# A nanobody against an HMA domain-containing protein

The target is an HMA domain-containing protein from Actinomycetes.

Target sequence: MTIQTYRVSGMTCGHCASAVNKELTALDGVADVAVNLETGEVRVASTGPLDDGQVRDAIAEAGFELV

Starting nanobody, the first reference: QVQLVESGGGLVQAGGSLRLSCAASGFTSGIIAMAWYRQAPGKQRELVAAIFSNGRTQYADFVKGRFTISRGNAKNTVYLQMNSLSVEDTAVYYCATVVRRGNRLLGDYWGQGTQVTVSS

The predicted pose of the binder on its target:
């Protein structure tokens, strides 16, 4: 298990957190996603290292930007 | 503090079976996933199987239906049933978990490992 931390810009509401959670959870091996709307911090627990490009694409699909 | 204790390892002949157990103590709640990893000498640690809080499972391709991860009656226990073992399965097997409290991921935790040795 690993926990990787990302910073995401543009998240301003609880629906934003749900969209990010949905897109990240769709990636293979993701066990949980914790979003902090106050800081823009997103922590992802997974069975193995996530590809940064896949994470970036998932964040973009949710409508936000990986910093 | 969460402690993970693996058991069930040992020496087994090729074609044989073993059942590994992993018991978590120190926390009774907040465990969101439990997984088995293995590491052979000179190789990188690799995922074997995982079971998530929603009951979903994940298996590595090399498992090929030979292993099954399951939860025990105790909520903090998981098993790995290993069938049709071969020499290539020889490794130290580690149990790992991820723990959440409220909205925070607390971290990942690892056991000390149990040796599995498959002889031909």
């Amino acid at each position: 298990m690993t926990i990787q931390t990302y910073r995401v810009s543009g998240m301003t509401c609880g629906h934003c957190a749900s969209a990010v959670n949905k897109e990240l959870t769709a990636l293979d091996g993701v066990a949980d996603v914790a979003v902090n709307l106050e800081t823009g911090e997103v922590r992802v627990a997974s069975t193995g290292p996530l590809d940064d490009g896949q994470v970036r694409d998932a964040i973009a699909e949710a409508g936000f930007e990986l910093v | 503090q969460v402690q993970l204790v693996e058991s069930g390892g040992g020496l087994v002949q090729a074609g044989g079976s073993l059942r590994l157990s992993c018991a978590a103590s120190g926390f009774t709640s907040g465990i969101i996933a439990m997984a088995w990893y293995r590491q052979a000498p000179g190789k990188q640690r690799e995922l074997v199987a995982a079971i998530f809080s929603n009951g979903r499972t994940q298996y590595a391709d090399f498992v090929k239906g030979r292993f099954t991860i399951s939860r025990g009656n105790a909520k903090n226990t998981v098993y790995l049933q290993m069938n049709s073992l071969s020499v290539e399965d020889t490794a130290v097997y580690y149990c790992a978990t991820v723990v959440r409290r409220g909205n925070r991921l607390l971290g990942d935790y690892w056991g000390q490992g149990t040796q599995v040795t498959v002889s031909s």

Every structure and binding outcome here is a computational prediction, not an assay result.

## Around the target's Met1 and Thr47

Problem: Is Ala96Val in the binder tolerated without loss of affinity?

Solution: No, predicted affinity drops. The binder's Ala96, in CDR3, only grazes target Met1, and with valine no reliable binding pose emerges. There may be too little room for a branched side chain.

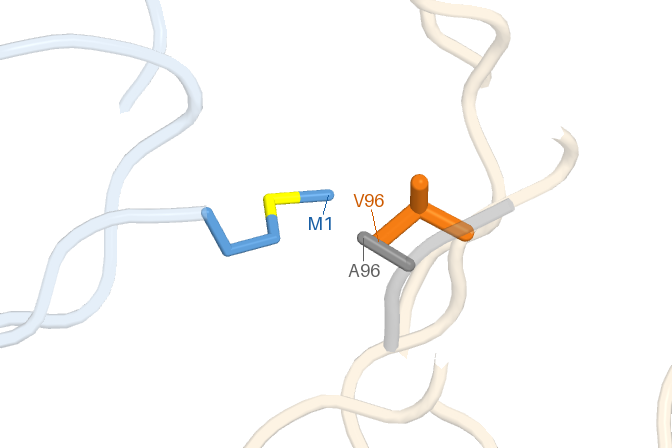
Ala96Val near target Met1, with the old side chain gray, the new one orange and target residues blue. Dashes in these pictures mark polar contacts in a single prediction; some don't hold up in repeat predictions, and the text doesn't count them.

Problem: Would Ala35Glu + Ala50Val + Leu105Ile make the binder better?

Solution: Probably not; it looks far worse and cannot be placed confidently. Binder Ala35 (CDR1) and Ala50 (CDR2) lightly touch target Met1 and Thr47, respectively. Binder Leu105 (CDR3) lies against target Ile3, Asp32, Ala34, Arg43 and Ala45, with a backbone hydrogen bond to Arg43. Crowding at the alanines or reshaping of this broad contact could be responsible.

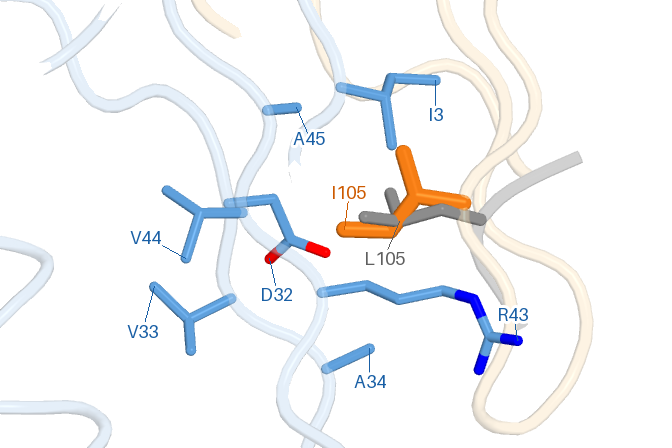
Leu105Ile among target Ile3, Asp32, Ala34, Arg43 and Ala45.

Problem: Does Phe52Leu + Gln58Ile weaken the interaction between binder and target?

Solution: Yes, the predicted interaction weakens, and the pose becomes uncertain. In the reference's CDR2, Phe52 rests on target Ala31 and Thr47, while Gln58 touches and hydrogen-bonds to that threonine. The pair removes both an aromatic ring and a polar amide, so either could matter.

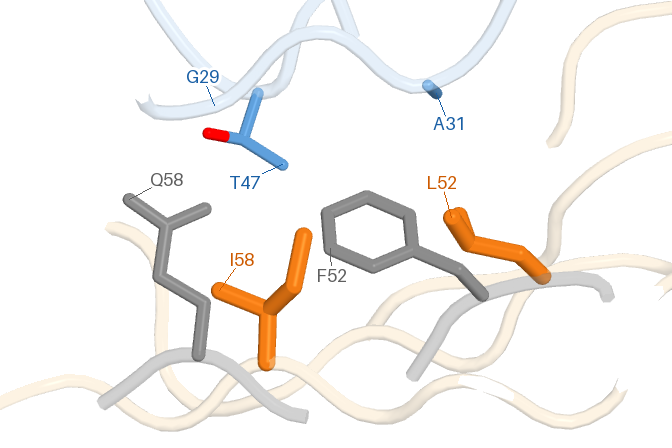
Phe52Leu + Gln58Ile beside target Gly29, Ala31 and Thr47.

Problem: Does Ile32Pro + Gln58Lys + Gly107Ala leave binding unchanged?

Solution: No, predicted binding falls sharply, leaving no dependable pose. Binder Ile32 (CDR1) contacts target Asp32, Gln58 bonds to target Thr47, and Gly107 (CDR3) skims target Ile3. Adding proline and removing glycine both restrict the backbone, and lysine adds charge, but their effects cannot be separated.

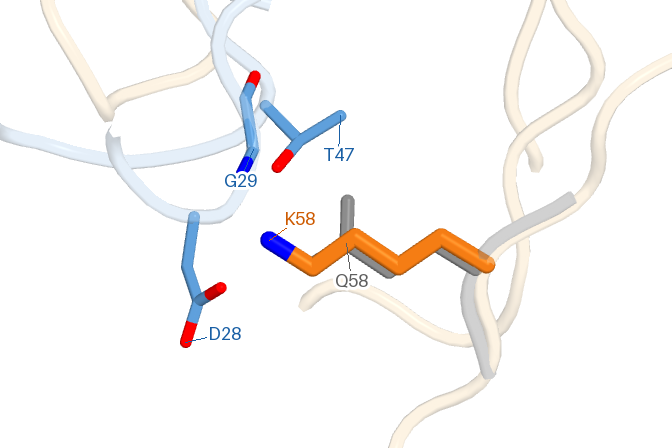
Gln58Lys laid onto the reference's pose, near target Asp28, Gly29 and Thr47.

Problem: Is Ala35Phe tolerated without loss of affinity?

Solution: No, computed affinity is lost. A binder alanine just within reach of target Met1 becomes a bulky ring, and the complex is no longer modelled with confidence. The site probably suits a small residue.

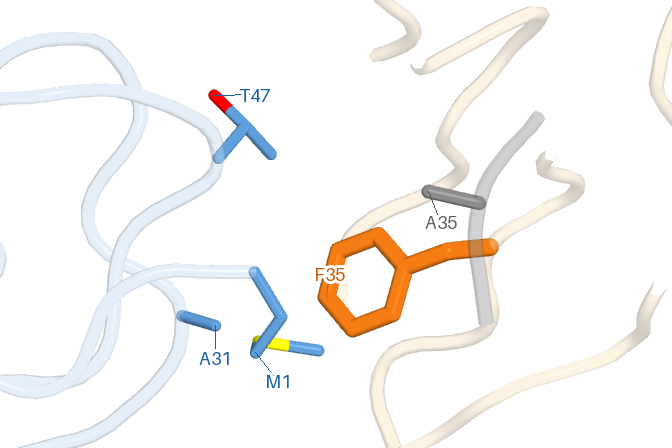
Ala35Phe with target Met1, Ala31 and Thr47.

Problem: Would Phe52Leu alone make the binder better?

Solution: Probably not; it looks about the same, so Phe52 stays. Leucine keeps the contact with target Ala31 and meets Gly29, while giving up Thr47. Another hydrophobic side chain apparently suffices, which points to Gln58Ile, or the combination, as the earlier pair's problem.

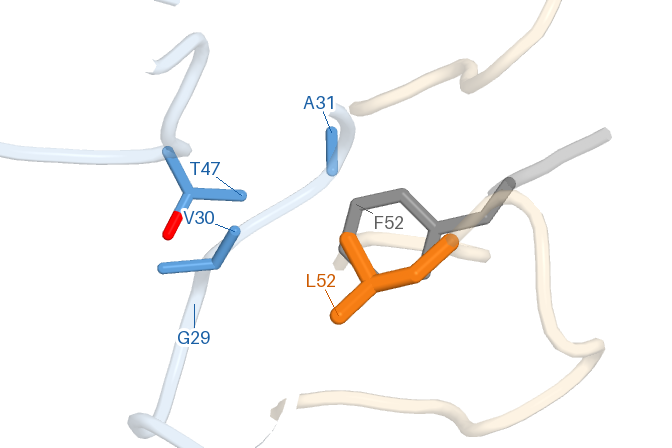
Phe52Leu against target Gly29, Val30, Ala31 and Thr47.

Problem: Does Ala50Gln weaken the interaction?

Solution: Yes, the modelled interaction is much weaker, with no trustworthy pose. Binder Ala50 has only marginal contact with target Thr47, but that need not mean spare room: a long polar side chain may crowd its neighbours. The starting nanobody remains the reference.

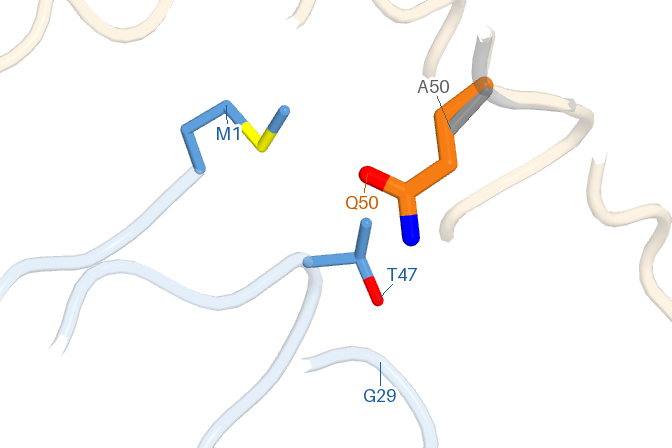
Ala50Gln laid onto the reference's pose, near target Met1, Gly29 and Thr47.

## The target's Asp32 strand and adjoining loop

Problem: Does Ile32Val + Asn103Asp leave binding unchanged?

Solution: No, predicted binding goes up, and this becomes the reference. Binder Val32 still contacts target Asp32, and CDR3 position 103 still only brushes target Ala34. Binder Gln58 loses its packing against target Thr47 but keeps the hydrogen bond. These contacts do not explain the gain, and neither replacement can take sole credit.

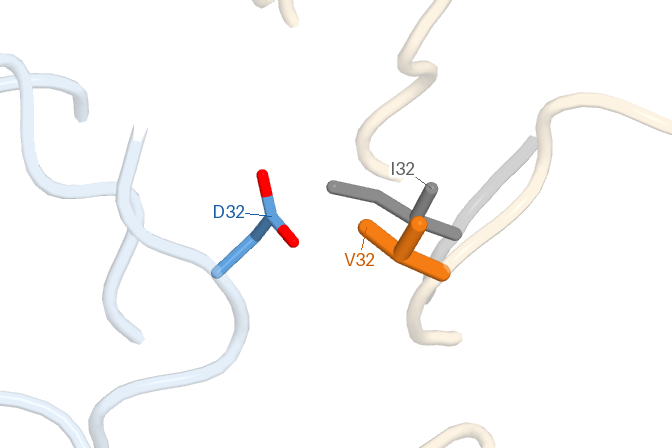
Ile32Val next to target Asp32.

Problem: Is Val32Ala tolerated without loss of affinity?

Solution: Yes, and predicted affinity even improves, so Ala32 enters the reference. It retains the contact with target Asp32. Binder Ala33 now meets target Met1, binder Phe52 meets target Val30, and binder Ser53 forms a backbone-to-backbone hydrogen bond with target Ala31. The smaller side chain may let CDR1 and CDR2 settle closer.

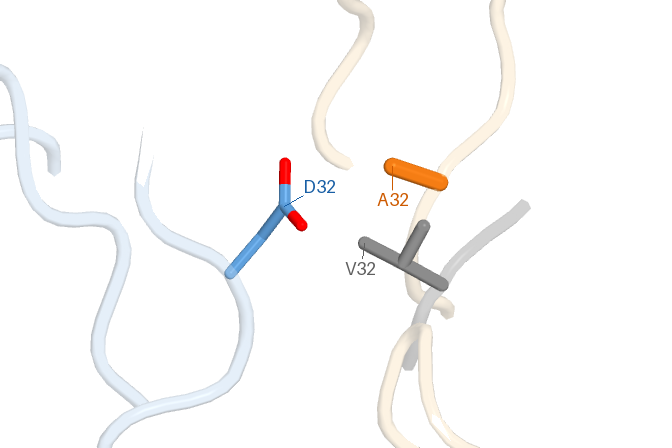
Val32Ala next to target Asp32.

Problem: Would Ala32Val + Ala33Ile + Arg100Trp make the binder better?

Solution: Probably not; it looks far worse. Binder Arg100 (CDR3) forms a salt bridge with target Asp32 and hydrogen-bonds to the backbone of target Val33. Tryptophan gives up both, lying against target Asp32 and Ala34. Binder Ile33 reaches beyond target Met1 to Ala31, Ala45, Ser46 and Thr47, while binder Ser53 loses its hydrogen bonding to Ala31. The extra contacts may reflect crowding, though no single cause is isolated.

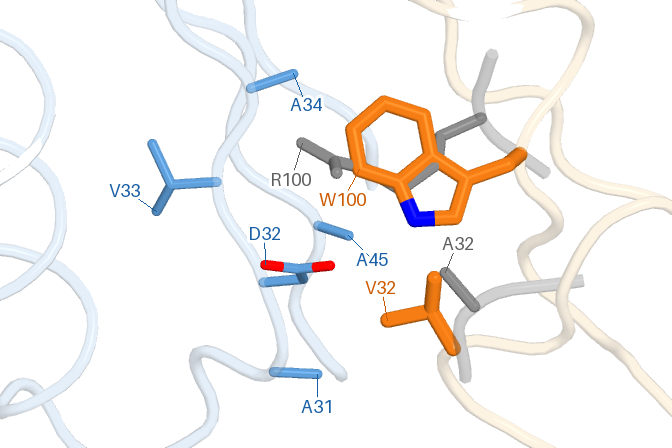
Arg100Trp + Ala32Val along target Ala31, Asp32, Val33 and Ala34.

Problem: Does Gln58Arg + Arg100Trp weaken the interaction?

Solution: Yes, it is predicted to weaken. Binder Arg58 keeps a hydrogen bond to target Thr47, touches Gly29 and gains a salt bridge with Asp28. Binder Trp100 hydrogen-bonds to target Asp32 but cannot pair with its charge, and binder Ser53 loses its backbone-to-backbone bond with target Ala31. The losses seem to outweigh the gains.

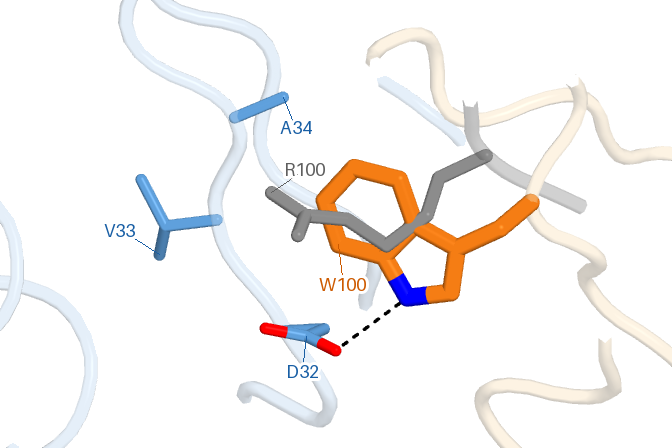
Arg100Trp beside target Asp32, Val33 and Ala34.

Problem: Does Gln58Arg alone leave binding unchanged?

Solution: Yes, computed binding is essentially unchanged, and the reference keeps Gln58. Arginine trades the hydrogen bond to target Thr47 for a salt bridge with target Asp28, plausibly an even exchange. This implicates Arg100Trp in the preceding loss, at least alongside Arg58.

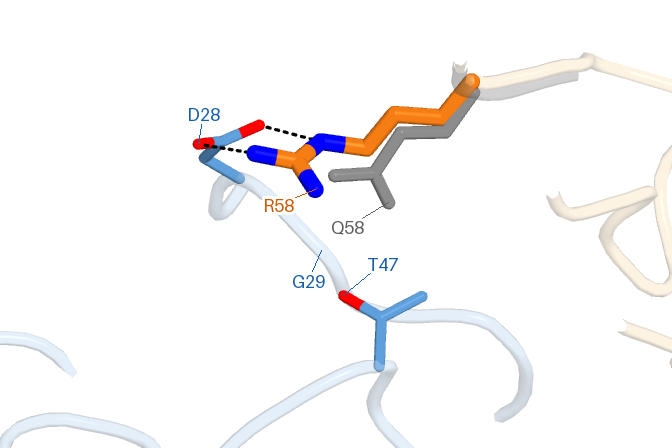
Gln58Arg with target Asp28, Gly29 and Thr47.

## CDR1, CDR3 and the target's N-terminus

Problem: Is Ala32Val + Arg100Trp + Asp108Pro tolerated without loss of affinity?

Solution: Yes, and expected affinity even rises, making this the reference. Binder Val32 contacts target Ala31 and Asp32, while Trp100 hydrogen-bonds to that aspartate and covers target Ala34. In CDR3, Pro108 sits against target Met1 as aspartate did, and binder Ala96 joins it. Proline may suit methionine's nonpolar side chain and stiffen the loop. The same replacements at 32 and 100 fare far worse with Ala33Ile in place of Asp108Pro, so their surroundings evidently matter.

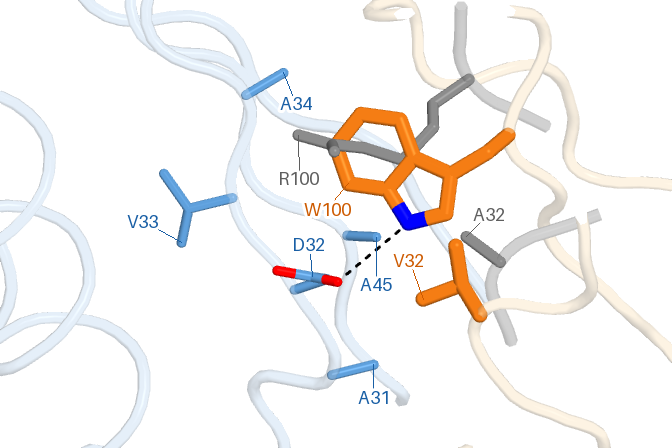
Arg100Trp + Ala32Val near target Ala31, Asp32, Ala34 and Ala45.

Problem: Would Val32Ile + Pro108Asp make the binder better?

Solution: Probably not; it looks much worse. Binder Ile32 keeps target Asp32 but loses Ala31. Binder Asp108 scarcely reaches target Met1 and Ile3, and binder Ala35 and Ala96 also lose their packing against Met1. A looser fit around the methionine is a plausible cause, although either replacement could contribute.

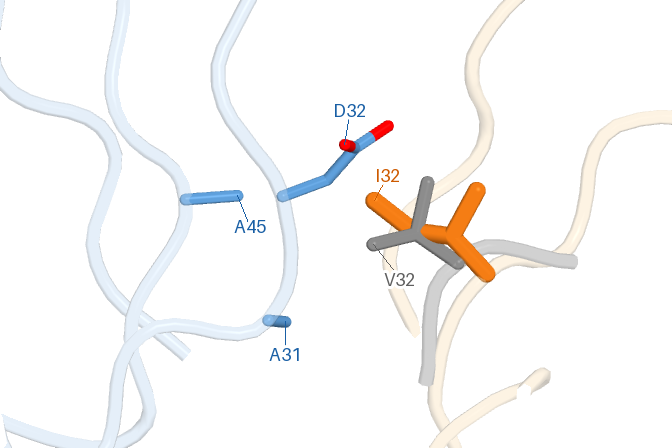
Val32Ile with target Ala31, Asp32 and Ala45.

Problem: Does Ala33Val weaken the interaction?

Solution: No, the predicted interaction tightens, and Val33 joins the reference. This CDR1 position goes from glancing contact with target Met1 and Ala31 to packing against both, and the binder's framework Trp110 also engages Met1. Valine appears to fill a small hydrophobic gap.

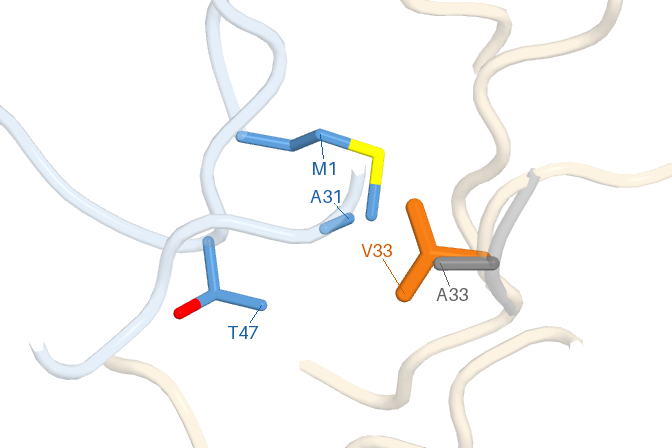
Ala33Val with target Met1, Ala31 and Thr47.

Problem: Does Leu106Thr leave binding unchanged?

Solution: Yes, modelled binding is about the same, and Leu106 stays. Either residue at this CDR3 position hardly reaches target Ile3, which probably explains the indifference. Binder Leu105 gains contact with target Asp32 without evident benefit.

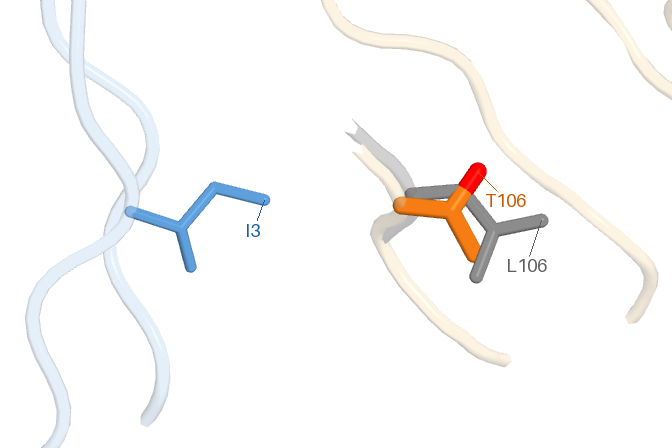
Leu106Thr near target Ile3.

Problem: Is Val33Leu + Arg56Asn + Val98Lys tolerated without loss of affinity?

Solution: No, predicted affinity falls steeply, and no convincing pose remains. In the reference, binder Val33 fits against target Met1 and Ala31, Arg56 (CDR2) hydrogen-bonds to the backbone of target Val30, and Val98 (CDR3) covers target Met1, Ile3 and Ala45. Leucine could be too large, asparagine too short, or lysine's charge unwelcome on a nonpolar patch.

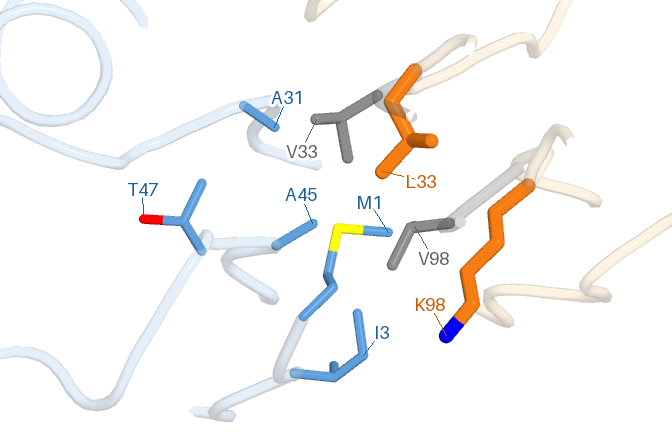
Val98Lys + Val33Leu among target Met1, Ile3, Ala31, Ala45 and Thr47.

## The whole interface

The best design carries Ile32Val + Ala33Val + Arg100Trp + Asn103Asp + Asp108Pro and is predicted to bind far better than the start, with a confidently modelled interface.

Its sequence: QVQLVESGGGLVQAGGSLRLSCAASGFTSGIVVMAWYRQAPGKQRELVAAIFSNGRTQYADFVKGRFTISRGNAKNTVYLQMNSLSVEDTAVYYCATVVWRGDRLLGPYWGQGTQVTVSS

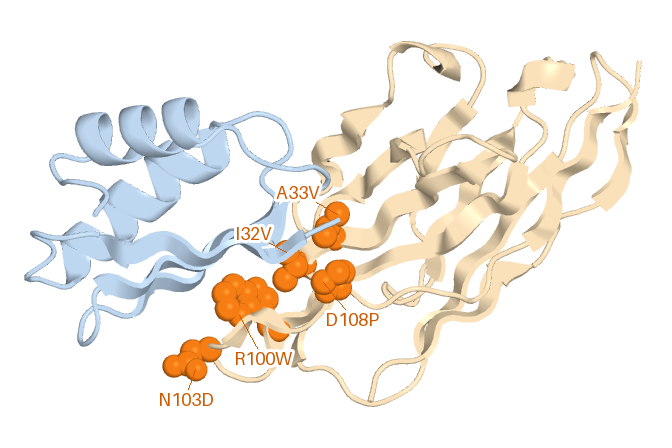
The final complex, with the target pale blue, the binder pale orange and side chains that differ from the start as orange spheres.

The predictions favor a snug, largely nonpolar enclosure for target Met1, supplied by binder Val33, Tyr37, Ala96, Val98, Pro108 and Trp110. Valine at 33 helps on its own, whereas proline at 108 is supported only in combination. Isoleucine and leucine at 33 appear only in much poorer designs with several replacements.

Along the target's strands, the favored designs keep binder Leu105 against target Ala34 and Arg43, and place alanine or valine at binder position 32. Position 100 offers target Asp32 a polar partner, either arginine or, with suitable accompanying replacements, tryptophan.

Around target Thr47, they retain the binder's framework Tyr37 and Leu47, a hydrophobic residue at 52, and a residue capable of polar bonding at 58, where glutamine and arginine fare alike.

The predictions discourage enlarging the binder's alanines at 35, 50 and 96, however light their contacts look. More tentatively, they favor keeping charged side chains away from the patch around target Met1.